# Antibody Fv variants against Ycf54

The Fv covers a surface of Ycf54, from Rhodymeniophycidae, where a helix lies beside an exposed strand edge, with loops around them. The patch offers aromatic and aliphatic side chains, backbone groups available for hydrogen bonding, and charges of both signs.

Target sequence: MNQNKYYFVIASKNFLMNEEPIEEILRERTSHYKNIQKDIDFWFITNPNFIKSLHINHINKESPENYAAIVSLDEKFIQWLKLRIGFVVIGQLQSDYLLYNIKYT

Starting Fv: VH: QVQLQQSGPRLVRPSQTLSLTCAISGDSVLTSGGFWSWIRQSPSRGLEWLGRTKSKYLKGDDYAVSVKSRITVNPDTSRNQFTLQLNSVTPEDTALYYCARILFPYSINGNGFAYWGQGTLVTVSS VL: QSALTQPASVSGSPGQSITISCTGTSSDIGDDYPVSWYQQHPDKAPKVLLYEDSERPSGVSSRFSGSKSGNTASLTISGLQAEDQADYHCSSFVDGRYWVFGGGTKLTVL

In silico complex, binder last:
Amino acid sequence: MNQNKYYFVIASKNFLMNEEPIEEILRERTSHYKNIQKDIDFWFITNPNFIKSLHINHINKESPENYAAIVSLDEKFIQWLKLRIGFVVIGQLQSDYLLYNIKYT
Amino acid sequence: QVQLQQSGPRLVRPSQTLSLTCAISGDSVLTSGGFWSWIRQSPSRGLEWLGRTKSKYLKGDDYAVSVKSRITVNPDTSRNQFTLQLNSVTPEDTALYYCARILFPYSINGNGFAYWGQGTLVTVSS
Amino acid sequence: QSALTQPASVSGSPGQSITISCTGTSSDIGDDYPVSWYQQHPDKAPKVLLYEDSERPSGVSSRFSGSKSGNTASLTISGLQAEDQADYHCSSFVDGRYWVFGGGTKLTVL
Repeated sequence: MNQNKYYFVIASKNFLMNEEPIEEILRERTSHYKNIQKDIDFWFITNPNFIKSLHINHINKESPENYAAIVSLDEKFIQWLKLRIGFVVIGQLQSDYLLYNIKYT
Repeated sequence: QVQLQQSGPRLVRPSQTLSLTCAISGDSVLTSGGFWSWIRQSPSRGLEWLGRTKSKYLKGDDYAVSVKSRITVNPDTSRNQFTLQLNSVTPEDTALYYCARILFPYSINGNGFAYWGQGTLVTVSS
Repeated sequence: QSALTQPASVSGSPGQSITISCTGTSSDIGDDYPVSWYQQHPDKAPKVLLYEDSERPSGVSSRFSGSKSGNTASLTISGLQAEDQADYHCSSFVDGRYWVFGGGTKLTVL
């Protein structure tokens, strides 16, 4: 089985979608990747079902619909996001694919 | 603002390859991480999602089952565009072809397609 | 054959509310698969009205609302206006893998 190690930040859906400039932050990261010719390895996920298999402090894993996440293969980027955004929770998981192993509900 | 401009031939003969191009302005083809899509529309089948740019980390279905043996969708970062190639076409491939991008960039959830090209009517006939 | 079933046509008078249904099997539109809705005027590309069953993008009138119960999604247009005359399409993002569409509904404003 070919597994990837994913790193993530997670917070309430409202916070990430409406209160933080997440789209601009991710666009800046995309521009950086273009300049260094690196493939996109980060994604935004609403309703992150993968939390159901995890224990994360202050996160109700039974209600993924209340959350959103930014996921990446790049641990340093995720640690930078925690500093940039503040008040988010970080974690990691191993999975084959975000789409195949995680239902959206 | 994001705009999608399509180009390509309007007439293709059976058994040939249909090739279309979608040029992107106001955004980077890298923005959606594999969610730049081709969608076609015909009177008999309505709207039909065909496929998207491939991502090496998102190994879901990049192409619809109905066309996956014949389709390729590729980004071109140097020209900020993406392409459709549909091989071995038949008259059943006659349709209005759209390129499209999802509403929230970088999202892998199935939010709606917010940005659409103008459409290219492609006729497949002898 | 479309994976999702919509009525072929609906009609209403200005000021009324109308609802367009979108139904499929649990494999195509179940509780877990987000639904989006599109408006399409003649000779135009579709315009997204709703995503994730009921969310409106910025710039879409609150007259458009959506819901999903079981295997049926619904688009409701309140305060019907002449410019609402168009085709309406539903779509489901199946299992996070691919999109399917309904056959479309022609709305006539009388």

Numbering runs sequentially along each chain and follows no antibody scheme. Binder residues are labelled heavy or light. The structures and binding outcomes here come from a predictive model, and none is measured.

At the start, CDR-H3 lies along the target strand, where heavy Y106 and I108 both make backbone hydrogen bonds with target F44. CDR-H1 and CDR-H2 cover neighbouring surface, while the light chain reaches target T46 and Y100. Each mutant is built on the running best and compared with it.

## 1. Heavy S28Q

Heavy S28Q leaves computed binding about the same. The serine, in CDR-H1, has no consistent partner, whereas glutamine rests against target S31 and hydrogen-bonds to it. Contacts also appear elsewhere, including a salt bridge from heavy R101 to target E23, but bring no net benefit. The starting Fv remains the running best.

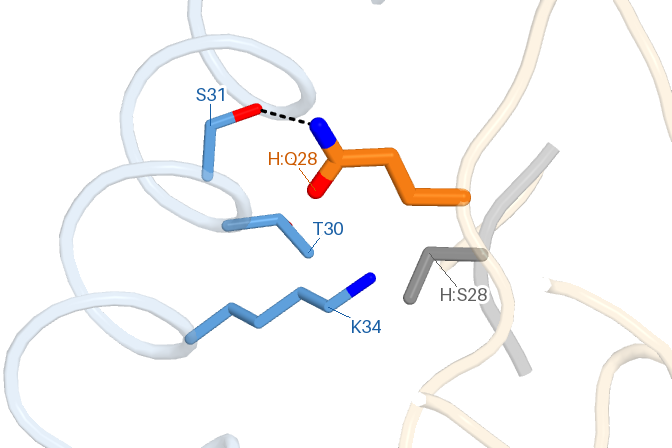
Heavy S28Q, with the old side chain in gray, the new one in orange, and target T30, S31 and K34 in blue. Dashes in these pictures mark polar contacts in a single prediction; the discussion ignores those that don't recur across predictions.

## 2. Heavy Y57S

Heavy Y57S is expected to reduce affinity. This CDR-H2 tyrosine lies against target D41, W43 and L73, and with serine the Fv cannot be placed reliably. A small hydroxyl side chain probably cannot cover the largely hydrophobic patch that the ring spans. Tyrosine stays.

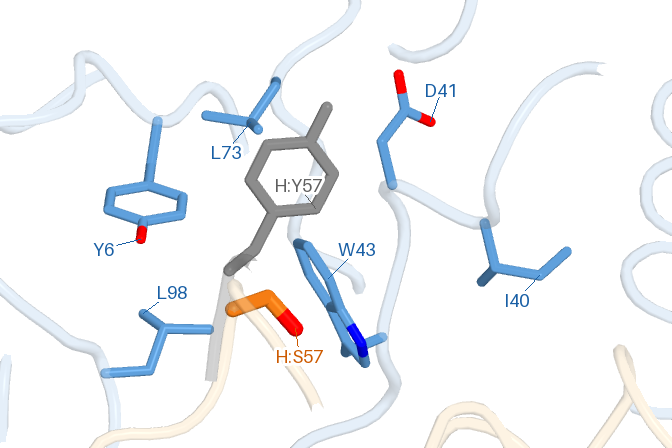
Heavy Y57S laid onto the earlier design's pose, near target D41, W43 and L73.

## 3. Heavy N109T

Heavy N109T performs on a par with the running best in silico. In CDR-H3, both residues hydrogen-bond to the side chain and backbone of target T46. Packing moves from target I45 and T46 to I45 and Y100. The preserved hydrogen bonds may explain the tolerance, and the substitution is not carried forward.

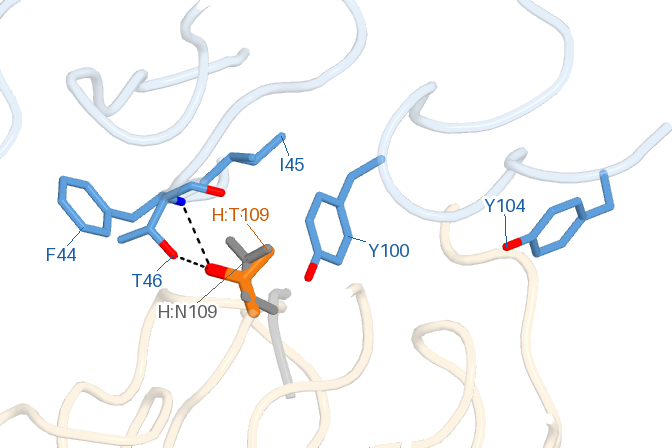
Heavy N109T beside target I45, T46 and Y100.

## 4. Heavy I108P

With heavy I108P, computed binding goes down. The CDR-H3 isoleucine nestles among target W43, I45, L98 and L99 while its backbone pairs with target F44. The mutant has no dependable bound structure. Proline lacks an amide hydrogen and restricts the loop, so it may disturb both pairing and packing. It is dropped.

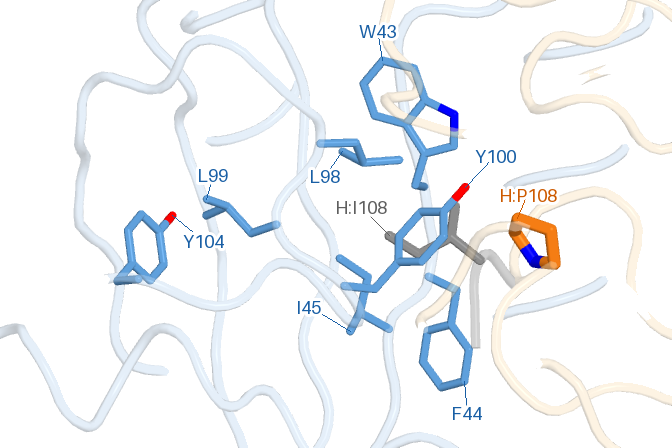
Heavy I108P among target W43, F44, I45, L98 and L99.

## 5. Heavy I108D + light D95P

Heavy I108D + light D95P underperforms in silico and is set aside. Its binding geometry is too uncertain to read. Aspartate would put a charge into the hydrophobic site of heavy I108, a plausible cost. Light D95 only grazes target K103, but proline could reshape CDR-L3, so neither substitution can take the blame alone.

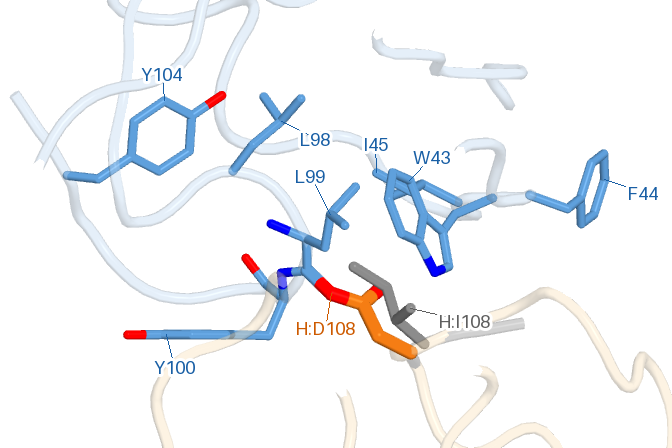
Heavy I108D with target W43, I45, L98 and L99.

## 6. Heavy S28R

Heavy S28R is inferior by the score, and serine is retained. There is no stable serine contact to lose, yet no convincing complex emerges with arginine. A positive charge near target K34 might be unfavorable, though the contacts do not establish a cause.

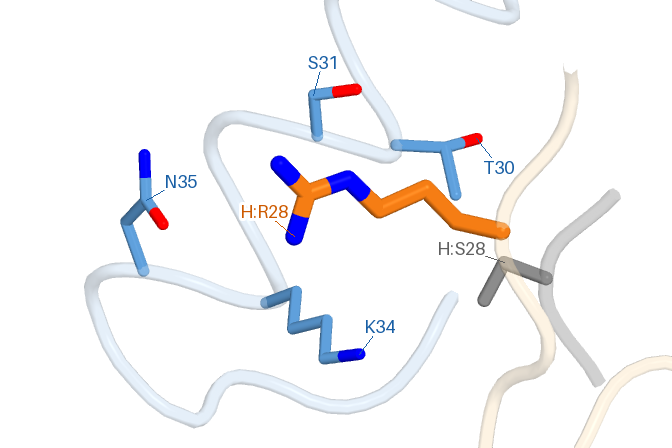
Heavy S28R near target S31, K34 and N35.

## 7. Heavy S28M

Predicted affinity is essentially unchanged by heavy S28M. Methionine reaches target T30, adding packing that serine lacks, but is not adopted. Since glutamine and methionine are both tolerated, length alone seems unlikely to explain the arginine result.

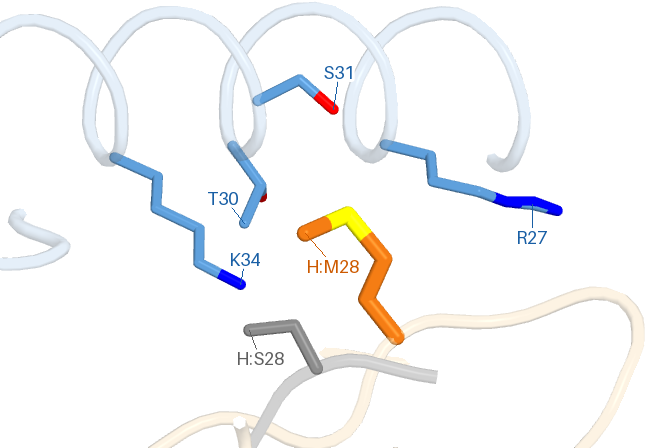
Heavy S28M alongside target R27, T30, S31 and K34.

## 8. Light E52D

Light E52D is expected to enhance affinity and becomes part of the running best. This CDR-L2 position keeps its charge and its hydrogen bond to target T46 while losing a methylene. Elsewhere, heavy N111 gains a hydrogen bond to target T46, heavy Y106 meets target R27, and light E55 forms a salt bridge with target K13. The shorter acid may let the surrounding loops settle closer.

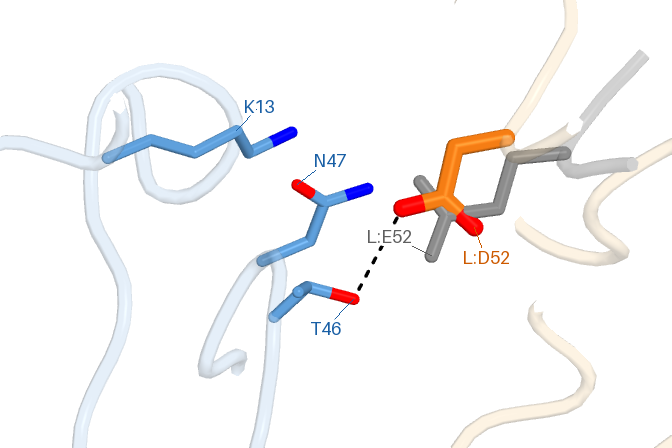
Light E52D with target K13, T46 and N47.

## 9. Heavy L58K

Computed binding goes down sharply with heavy L58K. In the running best, this CDR-H2 leucine has no persistent contact, while lysine lies against target Y100 and makes a backbone hydrogen bond to it. Light D52 also gains a salt bridge with target K13. However, target R27 loses its salt bridge with heavy D27 and its packing with heavy Y106. Those losses on the helix may outweigh the gains, and leucine is kept.

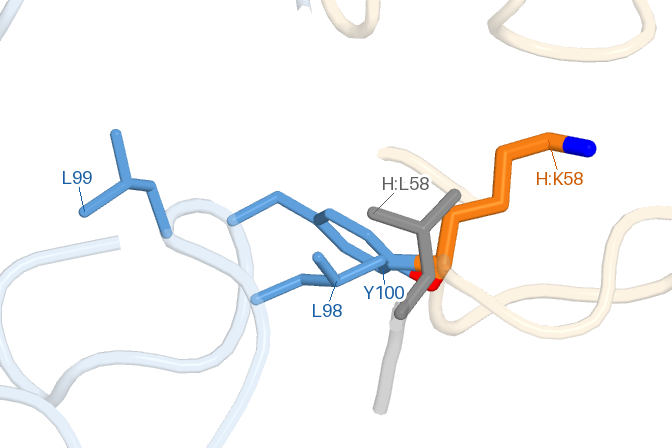
Heavy L58K next to target L98, L99 and Y100.

## 10. Heavy F104D + heavy Y106W

Heavy F104D + heavy Y106W outperforms the running best in silico, and both CDR-H3 substitutions are carried forward. The phenylalanine has no regular partner in the preceding design, whereas aspartate sits against target R27 in a salt bridge. Tryptophan keeps the tyrosine's packing with target L26, R27 and F42 and its backbone pairing with F44. It adds packing with target E23 and F44, although the hydrogen bond to T30 is absent here.

The Fv also shifts: heavy P105 meets target I40, heavy L30 leaves target K34, and heavy D27 loses both its salt bridge with target R27 and a close approach to the like-charged target E23. Charge pairing, the broader ring and relieved repulsion could all contribute, and this mutant cannot separate them.

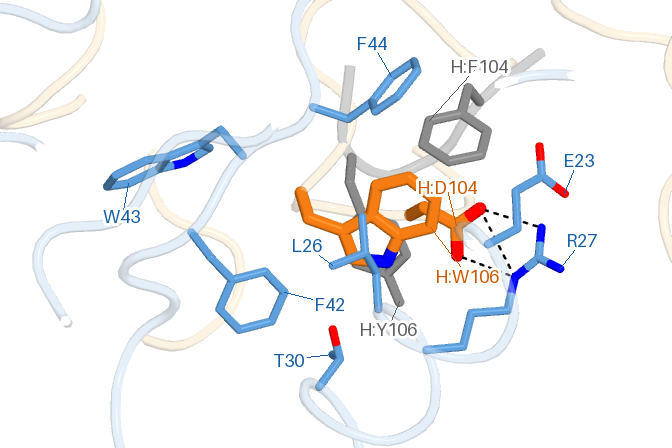
Heavy F104D + heavy Y106W with target E23, L26, R27, F42 and F44.

## 11. Heavy K59R

Heavy K59R is about level by the score, so lysine stays. Either side chain leans on target Y97 from CDR-H2, which suggests that two long, positively charged residues serve this contact similarly.

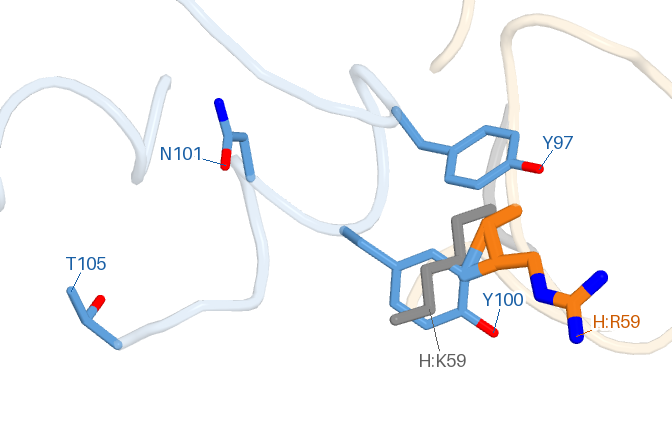
Heavy K59R near target Y97, Y100 and N101.

## 12. Heavy W106Y

The reversion heavy W106Y is expected to reduce affinity greatly. Tyrosine retains contact with target L26, R27, F42 and F44, including the backbone pairing, but no longer covers E23. Heavy P105 also loses target I40. Because heavy D104 is unchanged, this isolates the value of tryptophan in this background, probably because its larger ring better fills the space between helix and strand. Tryptophan is retained.

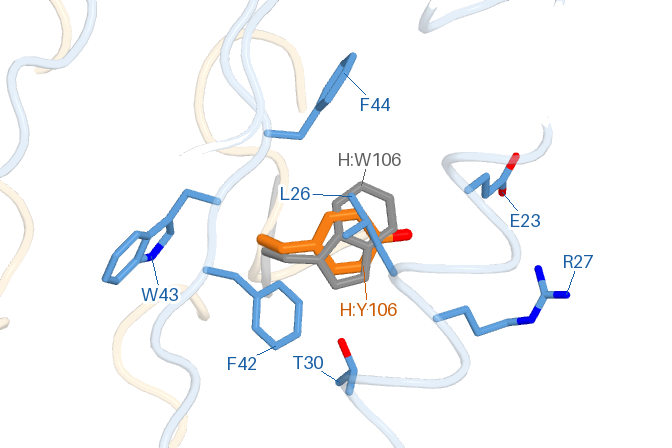
Heavy W106Y among target E23, L26, R27, F42 and F44.

## 13. Heavy T31S

Computed binding holds steady with heavy T31S, which is not adopted. The CDR-H1 threonine only brushes target K38, D39 and I40. Serine does likewise and also skims target K34, while heavy P105 gains contact with target T30. The missing methyl group appears to matter little at so loose a contact.

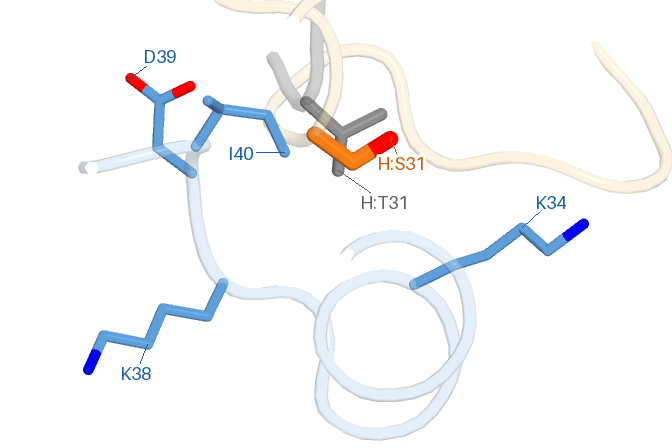
Heavy T31S beside target K34, K38, D39 and I40.

## 14. Heavy N109D

Heavy N109D is superior by the score and is kept. In the preceding running best, asparagine makes only glancing contact with target F44, T46 and Y100. Aspartate sits against target T46 and hydrogen-bonds to it, although heavy I108 loses its packing with target L98. A carboxylate is a good acceptor for a threonine hydroxyl, which may account for the gain.

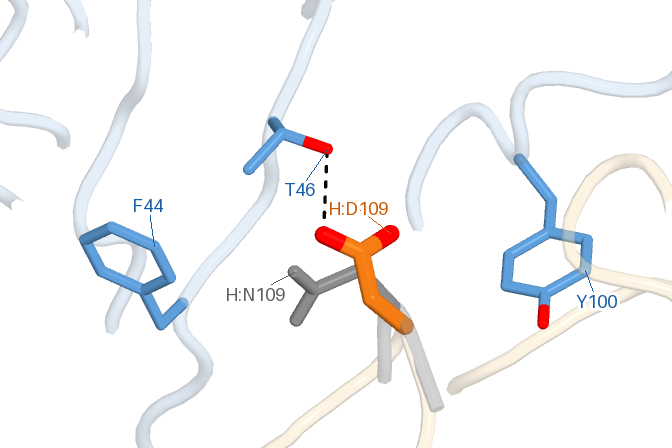
Heavy N109D with target F44, T46 and Y100.

## The overall best design

The best design combines light E52D with heavy F104D + Y106W + N109D. It far outperforms the starting Fv in silico, and its interface is predicted with confidence.

Final Fv: VH: QVQLQQSGPRLVRPSQTLSLTCAISGDSVLTSGGFWSWIRQSPSRGLEWLGRTKSKYLKGDDYAVSVKSRITVNPDTSRNQFTLQLNSVTPEDTALYYCARILDPWSIDGNGFAYWGQGTLVTVSS VL: QSALTQPASVSGSPGQSITISCTGTSSDIGDDYPVSWYQQHPDKAPKVLLYDDSERPSGVSSRFSGSKSGNTASLTISGLQAEDQADYHCSSFVDGRYWVFGGGTKLTVL

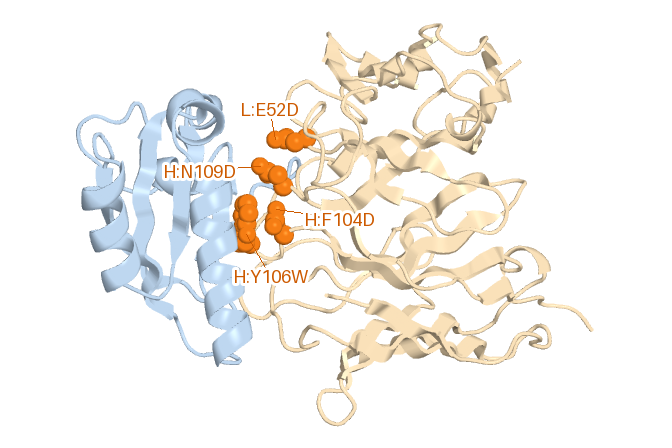
The whole final complex, with the target in pale blue, the binder in pale orange, and side chains that differ from the start as orange spheres.

## What Ycf54 wants from a binder

The predictions favor an interface centred on CDR-H3. Heavy 106 does better as tryptophan than tyrosine, at least alongside heavy D104, spanning the target's helix and strand while pairing with the F44 backbone. Hydrophobic heavy I108 covers target W43 and I45, and aromatic heavy Y57 covers target W43 and L73.

Around this core, the predictions favor short acidic side chains. Aspartates at light 52 and heavy 109 each improve computed binding near target T46, although the light D52 hydrogen bond is not among the final contacts. Heavy D104 pairs with target R27, but its separate benefit is not established.

The substitutions to avoid in this modelled interface are serine at heavy 57, lysine at heavy 58, arginine at heavy 28, and proline or probably aspartate at heavy 108. Conservative swaps at heavy 31 and 59, and extra contacts from uncharged residues at heavy 28, leave predicted affinity about where it is.